# Editing a nanobody against a dioxygenase beta subunit

The target is the beta subunit of an aromatic-ring-hydroxylating dioxygenase from Euzebya.

Target sequence: MAVHDFLNHEAELLDAHEYRSWLEMWEDDGIYWVPASDRSADDPDSAINIIYDNRRRIERRVAQLETGLRHAQIPASRLVRTIGTISATASDEGVDVRMAFVLVESRREQHVWSGRVEYALRARDEGFGIRQKKVLLVDPRKPLRTLAFLP

Starting nanobody (the binder), numbered sequentially like the target: QVQLQESGGGLVQAGGSLRLSCAASGRIFSTYSMGWFRQAPGKEREFVAAVSLRRGSTYNADSVKGRFTISRDNAKNTVSLQMNSLKPEDTAVYYCAAIENPLTIDDEYDYWGQGTQVTVSS

Predicted starting complex, target first:
Amino acid sequence: MAVHDFLNHEAELLDAHEYRSWLEMWEDDGIYWVPASDRSADDPDSAINIIYDNRRRIERRVAQLETGLRHAQIPASRLVRTIGTISATASDEGVDVRMAFVLVESRREQHVWSGRVEYALRARDEGFGIRQKKVLLVDPRKPLRTLAFLP
Amino acid sequence: QVQLQESGGGLVQAGGSLRLSCAASGRIFSTYSMGWFRQAPGKEREFVAAVSLRRGSTYNADSVKGRFTISRDNAKNTVSLQMNSLKPEDTAVYYCAAIENPLTIDDEYDYWGQGTQVTVSS
Repeated sequence: MAVHDFLNHEAELLDAHEYRSWLEMWEDDGIYWVPASDRSADDPDSAINIIYDNRRRIERRVAQLETGLRHAQIPASRLVRTIGTISATASDEGVDVRMAFVLVESRREQHVWSGRVEYALRARDEGFGIRQKKVLLVDPRKPLRTLAFLP
Repeated sequence: QVQLQESGGGLVQAGGSLRLSCAASGRIFSTYSMGWFRQAPGKEREFVAAVSLRRGSTYNADSVKGRFTISRDNAKNTVSLQMNSLKPEDTAVYYCAAIENPLTIDDEYDYWGQGTQVTVSS
């Protein structure tokens, strides 16, 4: 229940481009990771990444997206994603989560993005914080340029 | 902390070759990645190629794959970009960049050079 509500909230924020609120879901030592390679890759140094951000870099990425001035952000993407196939396992500091998503993006043309997400969530007094979010795209080579939104 | 200086730009005919070099001064650790980005007038800065200093793994953008080769010389703190089979659409200012992070295609690198102009004439 609590995990499902947390994940639904994140999805709603990202689809609405509510990046400052989304940033508040992150831990100070959070890692946001979108590999551009084979889903079996466990070492971010072994291949190219679409995103590999510590907290400071997540903040910078959010700041850039909020300017709305990058060519890739005009016109703004209209986004809807669904999440499912969720499994959660207790961990020492909170919960490890795996889920699937399908996202439709409409900007000039319509595109479908999909994949799996692995989270390490840290328990807070109320709810969770994201310690790691790893997005495993079904076709990671397809989006090898800067994304206009966050998966 | 880290300063980057590009060299080797210039004017070349289509089909020709150039080699860009990026000299890093200051402390570059094996945890850094270094790369090249380019920006043509009126366009966004785009990723060209990058190399991990830790593993030596490299990646080239699709638009330059097979034509450009990035390489490193850790002893001289330099990264080079060999550009072959140049096309007019390769015309841009080329920037060297460095970050203490794994290889990424985004342009959120921490350190940037001043850029070197590459012009490919038909």

All structures and effects on binding described here are computed predictions, and none has been measured.

## CDR2 and CDR3 along the target's loop and strand

Does the R55E and I99L variant gain or lose predicted affinity? In the starting binder, R55 in CDR2 forms a salt bridge with target D43 and rests against D45, while I99 in CDR3 lies against target R57.

Prediction: It loses a great deal, and no reliable bound arrangement emerges. Placing an acid beside the target's aspartates may be costly in this design, but so may reshaping the side chain at 99. The starting design remains the current lead.

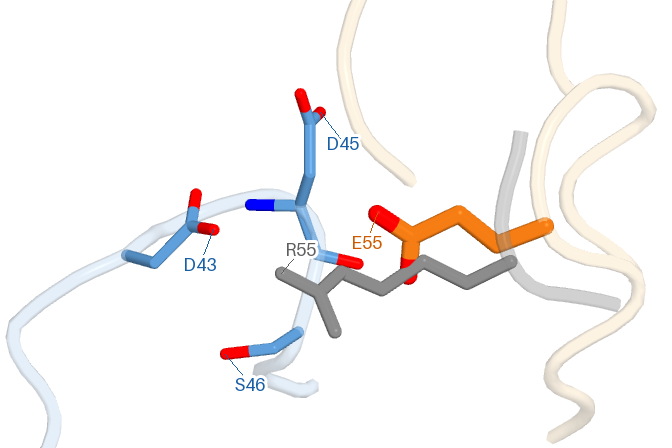
R55E near target D43, D45 and S46, with the old side chain in gray, the new one in orange and target residues in blue. These views use one predicted model apiece and draw its polar contacts as dashes; the description keeps to bonds found in a majority of the models.

Are T104S and Y109E together predicted to strengthen or weaken binding? Both sit in CDR3, where T104 lightly brushes the target from I48 to Y52 and Y109 only grazes target R60.

Prediction: They weaken it sharply, leaving the binder's placement uncertain. Serine lacks threonine's methyl group, and glutamate replaces an aromatic ring with a charge. This pair alone cannot show which loss matters.

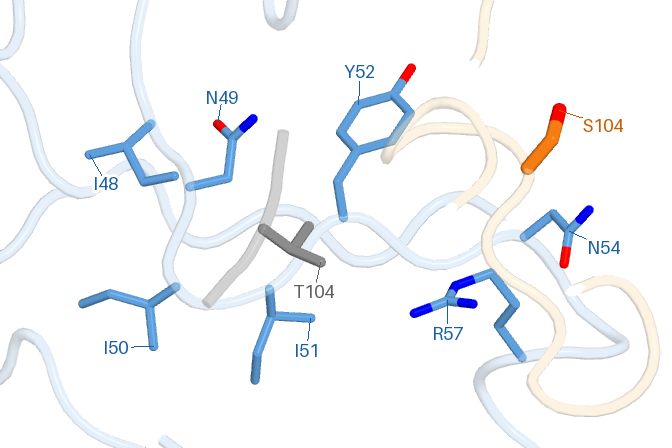
T104S, laid onto the earlier design's pose, beside target residues I48 to Y52.

Is predicted binding lost with R54Y and Y59L? In CDR2, R54 makes a salt bridge with target D45, and Y59 leans on target I48 and L144.

Prediction: Yes, it declines steeply, with no dependable model of the complex. The variant gives up both a charge pair and a broad ring over hydrophobic residues, and either could be responsible.

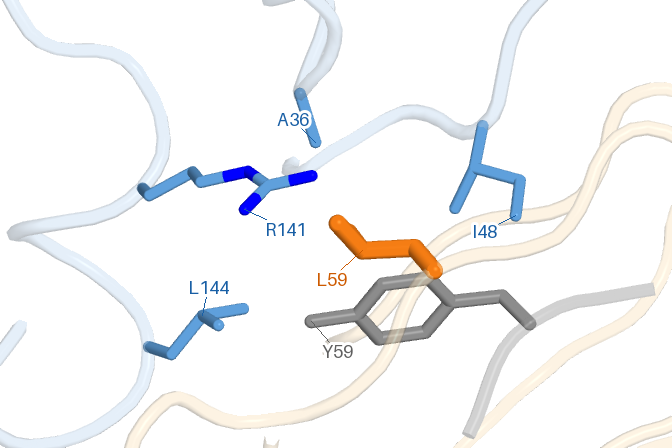
Y59L with target A36, I48, R141 and L144.

Does Y109E by itself make the binder stick better in the model? The tyrosine it replaces has only marginal contact with target R60.

Prediction: No, it makes binding far worse, and the binder finds no convincing position. This edit could therefore account for the earlier result with T104S. The contacts do not explain it, since an acid might seem well suited to nearby arginines. Perhaps the ring supports the shape of CDR3.

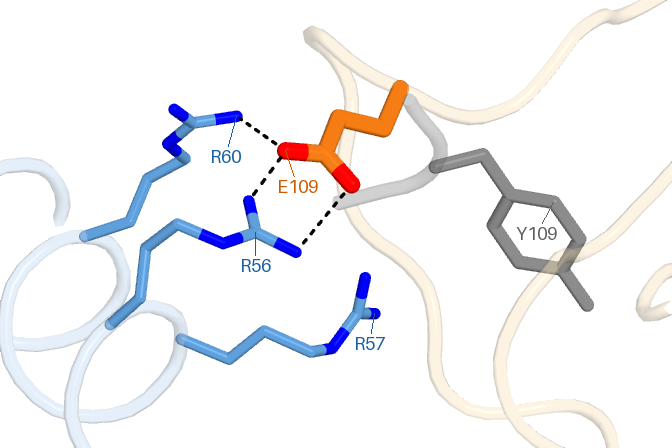
Y109E near target R56, R57 and R60.

Which way does predicted binding move with Y59K and P102L? Binder Y59 covers target I48 and L144, and P102 in CDR3 nestles against target P44, D45 and Y52.

Prediction: Steeply downward, with no trustworthy pose. Lysine brings a charge to a hydrophobic patch, while leucine removes proline's restraint on the backbone. Either could unsettle the interface.

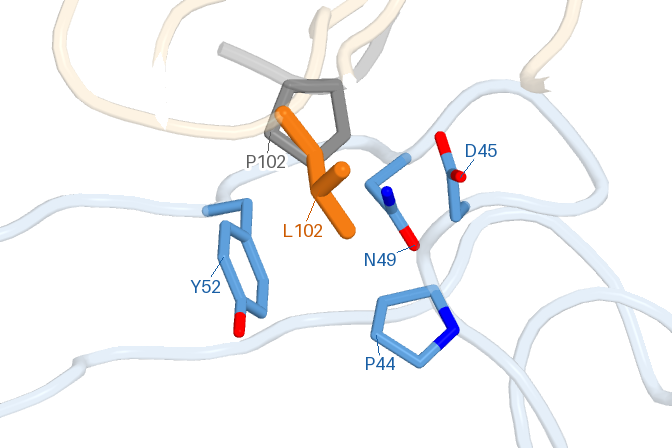
P102L among target P44, D45, N49 and Y52.

Does the R55H and T104K variant gain or lose predicted affinity? Binder R55 pairs with target D43, and T104 skims the target from I48 to Y52.

Prediction: It loses heavily, and the complex cannot be placed with confidence. Histidine is shorter than arginine and mostly uncharged. Lysine at 104 may crowd the strand or be repelled by the target's nearby arginines, though its effect is not isolated.

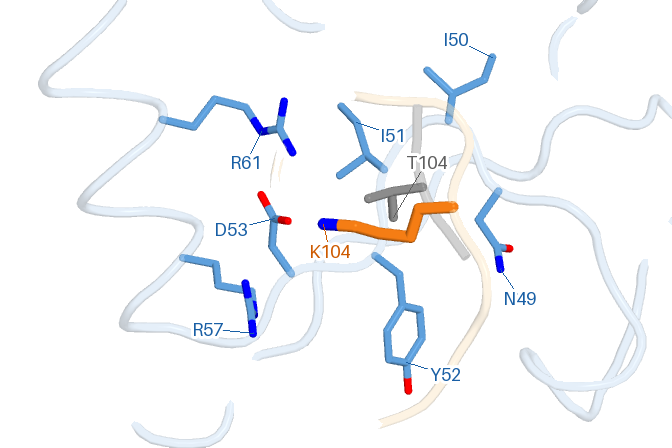
T104K beside target N49 to D53, R57 and R61.

Are Y59E and P102Q predicted to strengthen or weaken binding? The original binder residues both bury ring surfaces, Y59 against target I48 and L144, and P102 against P44, D45 and Y52.

Prediction: They weaken it greatly, again without a credible pose. Flexible polar side chains are probably poor substitutes for these rings, although one edit could carry the whole cost. The starting design is still the current lead.

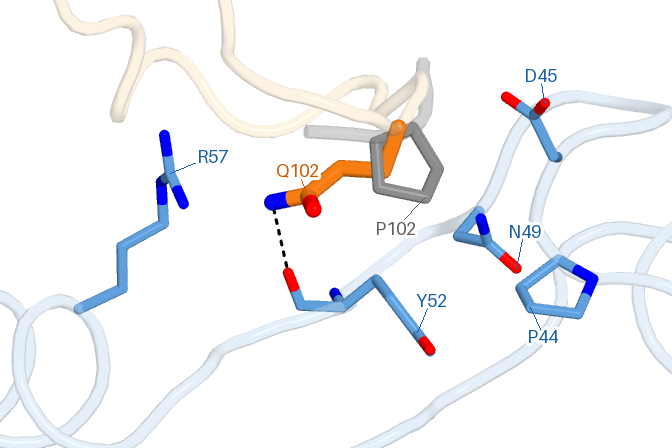
P102Q with target P44, D45, N49, Y52 and R57.

## Around the target's arginine-rich helix

Is predicted binding lost with E108N? In CDR3, E108 forms a salt bridge with target R60 and also hydrogen-bonds to it through its own backbone.

Prediction: No, it is gained by a wide margin, and this variant becomes the current lead. N108 keeps the backbone bond, hydrogen-bonds to target D53, R60 and the backbone of R57, and rests against R61. An amide can both donate and accept hydrogen bonds, which probably suits a site where an acid sits among arginines.

Elsewhere, binder T104 settles against target N49 and I51, and binder D106 pairs its backbone with that of target I50. Binder S57 and N101 lose their bonds to the backbones of target D45 and Y52, respectively.

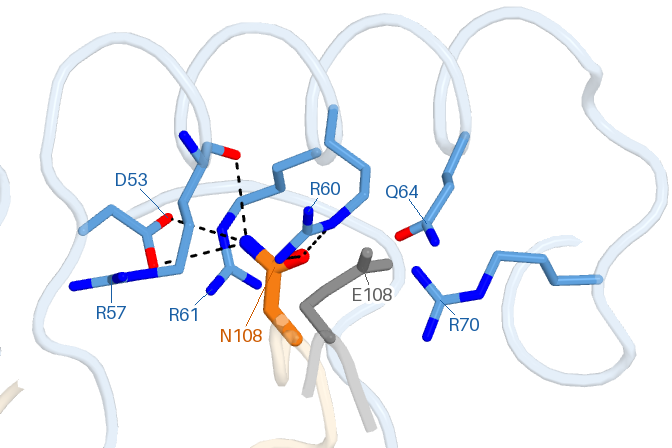
E108N among target D53, R57, R60, R61, Q64 and R70.

Do L53W and Y109W make the binder stick better in the model? L53 in CDR2 has no lasting contact with the target, and in the current lead Y109 bonds to target R60 through its backbone.

Prediction: Yes, binding improves, and both edits are carried forward. W53 still makes no consistent contact, and W109 keeps the same backbone bond, so the contacts do not explain the gain. One or both larger rings may steady the binder's own loops.

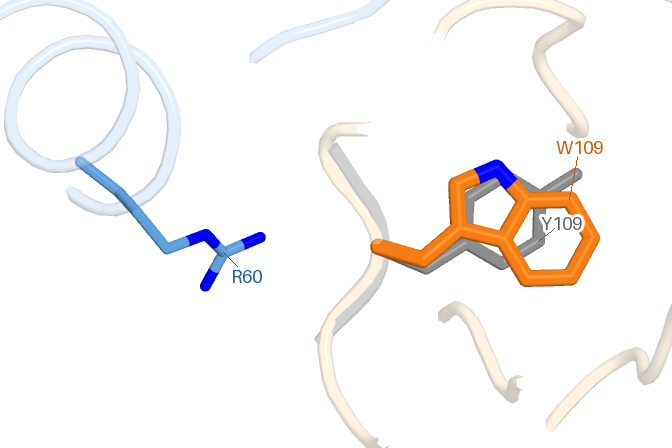
Y109W beside target R60.

Which way does predicted binding move with E100D and N101G? In CDR3, the backbone of E100 hydrogen-bonds to target R57, while N101 now only grazes target D45.

Prediction: Upward, and both edits join the current lead. D100 keeps the bond to R57, G101 has no regular target contact, and binder N108 loses its backbone bond to target R60. No new contact accounts for the gain. Glycine may let the loop turn more comfortably, but the edits are not tested apart.

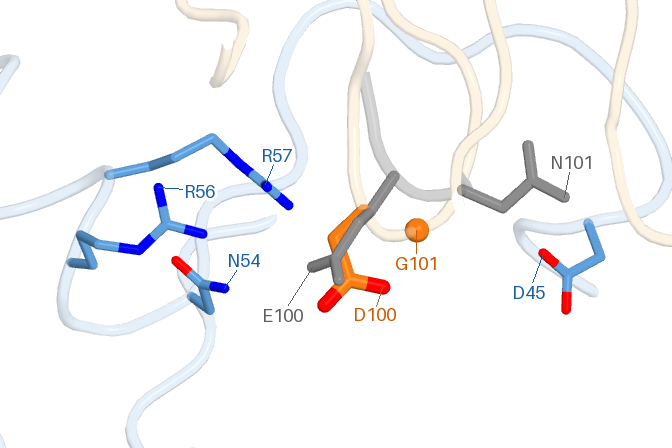
E100D and N101G near target D45, N54, R56 and R57.

## Across the loop, strand and helix contacts

Does the R55E and Y59W variant gain or lose predicted affinity? In the current lead, binder R55 pairs with target D43 and touches D45 and S46, but also sits near the like-charged R39. Binder Y59 rests on target I48.

Prediction: Neither; affinity is about the same, and the edits are not kept. E55 makes only faint contact with D45, while W59 covers target A47 as well as I48. The salt bridge is evidently dispensable in this setting, perhaps offset by the larger ring or by relief from R39. R55E thus need not be the sole cause of the earlier drop with I99L.

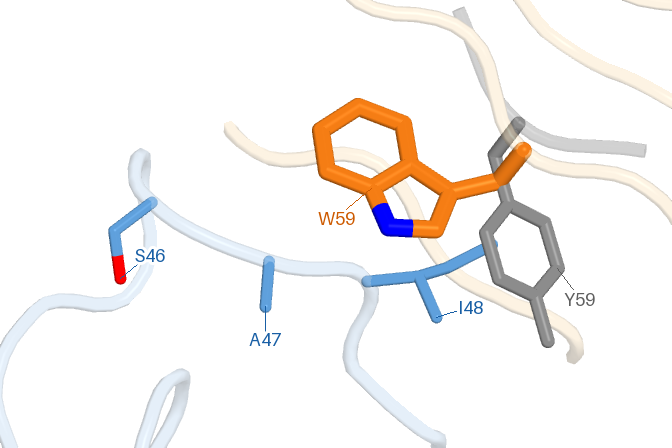
Y59W against target S46, A47 and I48.

Are D106I and N108H predicted to strengthen or weaken binding? Binder D106 pairs backbones with target I50, touches I51 and forms a salt bridge with R61. Binder N108 hydrogen-bonds to target D53, R60 and the backbone of R57.

Prediction: They weaken it severely, so the current lead stands. I106 touches target I50 and R145, but the salt bridge and backbone pairing are gone. H108 bonds to target Q64 and the backbones of R57 and R61, losing the bonds to D53 and R60. Binder E44 and Y59 also slip off target H71 and I48. The new contacts apparently cannot replace the old polar network.

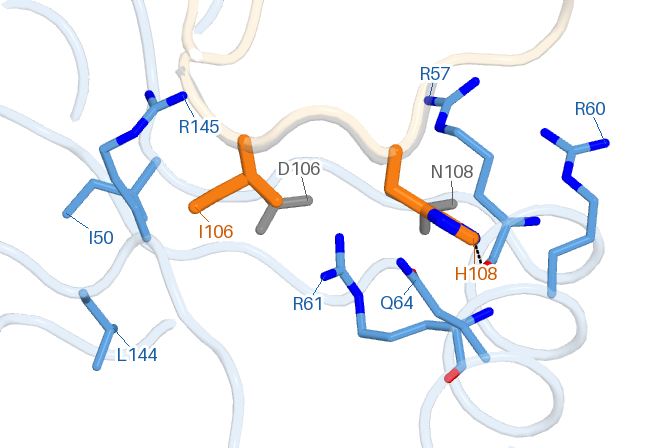
N108H and D106I with target I50, R57, R60, R61, Q64 and R145.

Is predicted binding lost with D100E and I105L? The backbone of binder D100 bonds to target R57, while I105 lies against target I48 and pairs backbones with N49.

Prediction: No, it is roughly preserved, and the current lead is unchanged. E100 and L105 retain those contacts, and binder framework residue E44 gains one with target T146. Backbone bonds probably tolerate such conservative swaps. The result also hints that N101G contributed more than E100D to their joint gain.

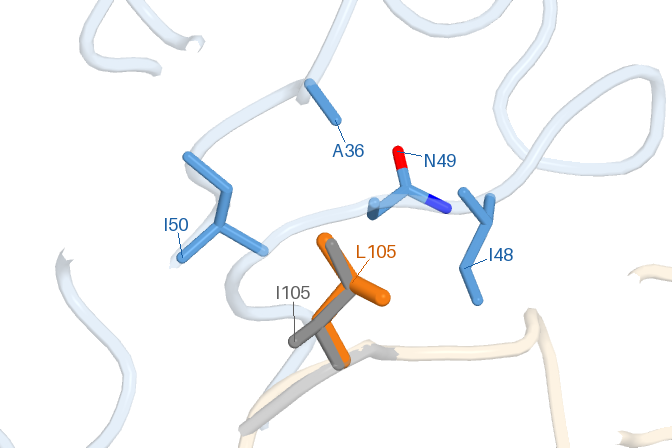
I105L beside target A36, I48, N49 and I50.

Do D100T and N108D make the binder stick better in the model? Binder D100 holds target R57 through its backbone, and N108 links target D53, R57 and R60.

Prediction: No, they make binding much worse and are dropped. T100 keeps the backbone bond. D108 gains salt bridges with target R60 and R61, but loses the amide's hydrogen bonds and puts a negative charge next to D53. Binder R55 and D106 also lose touch with target S46 and I51. Repulsion from D53 is a likely cause, consistent with asparagine outperforming glutamate here, though D100T may contribute.

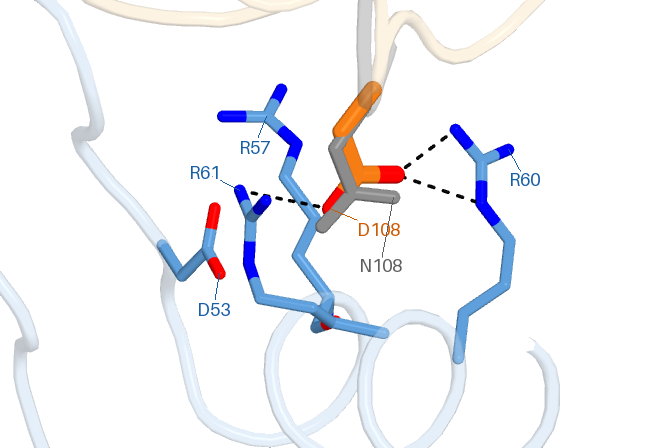
N108D among target D53, R57, R60 and R61.

Which way does predicted binding move with Y32P and W109Q? Y32 in CDR1 just brushes target R56, and W109 bonds to target R60 through its backbone.

Prediction: Downward, so neither edit is kept. P32 has no stable target contact, and Q109 retains the backbone bond. Binder I105 gains contact with target I50 and N108 regains its backbone bond to R60, but T104 and D106 lose their side-on contacts with I50 and I51. The decline fits a preference for an aromatic ring at 109, although proline could also distort CDR1.

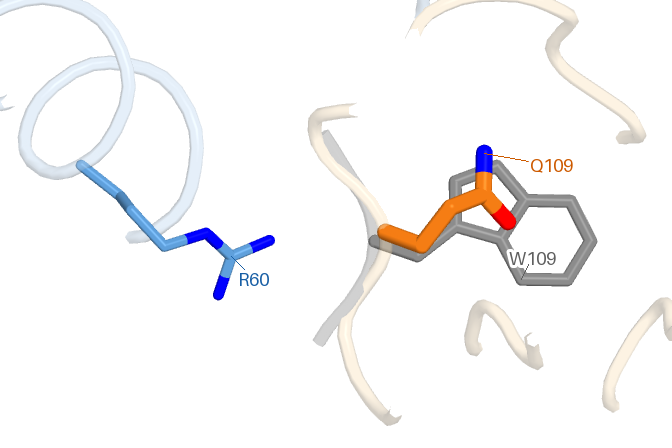
W109Q beside target R60.

Does the I105G variant gain or lose predicted affinity? Binder I105 sets its side chain against target I48 and pairs its backbone with N49.

Prediction: It loses affinity, and the current lead stays. G105 keeps the backbone bond but no longer covers I48. Next door, binder T104 loses contact with target I50, and D106 loses both its backbone pairing with I50 and its contact with I51. A hydrophobic side chain here, whether isoleucine or leucine, seems to hold this stretch against the target's strand.

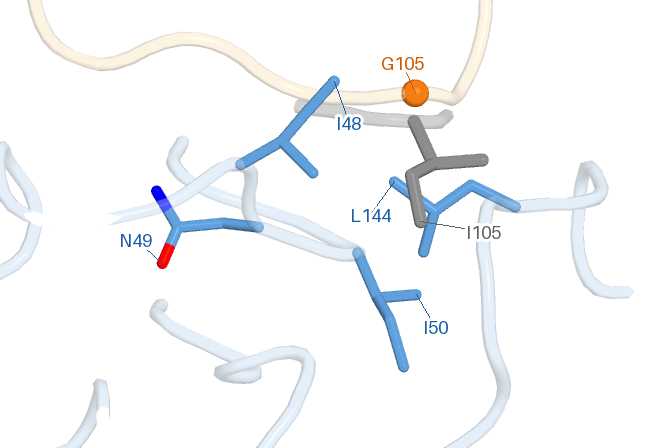
I105G near target I48, N49, I50 and L144.

## What this target wants from a binder

The best design overall carries L53W, E100D, N101G, E108N and Y109W. It is predicted to bind far better than the starting design, with a confidently modelled interface.

Final sequence: QVQLQESGGGLVQAGGSLRLSCAASGRIFSTYSMGWFRQAPGKEREFVAAVSWRRGSTYNADSVKGRFTISRDNAKNTVSLQMNSLKPEDTAVYYCAAIDGPLTIDDNWDYWGQGTQVTVSS

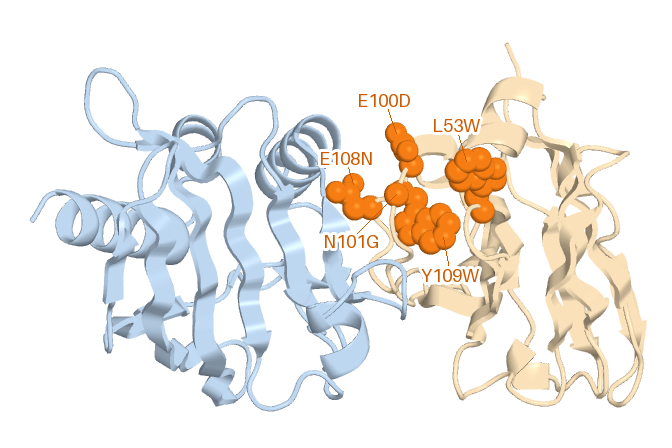
The whole final complex, with the target in pale blue, the binder in pale orange and side chains that differ from the start as orange spheres.

The predictions favor a CDR3 that runs along the target's strand, with the backbones of binder L103, I105 and D106 bonded to target N49 and I50. Position 105 needs a hydrophobic side chain over target I48, which binder F47, Y59 and L103 also cover. Rings at 59 and 102 and threonine at 104 appear worth keeping, though they are changed only in pairs.

At the helix, the clearest predicted preference is for a small neutral amide at binder 108, bridging target D53 and the neighboring arginines. Binder D106 and D110 supply the salt bridges, to target R61 and to R56, R57 and R60, respectively. An aromatic residue at 109 is favored, as is the stronger design's glycine at 101, while position 100 accepts either acid. The salt bridge from binder R55 appears replaceable.

The predictions argue against glycine at 105, an acid at 108 or 109, and disrupting 106 and 108 together. Although this face of the target is rich in arginine, negative charge near it does not reliably improve modelled binding, especially close to target D53.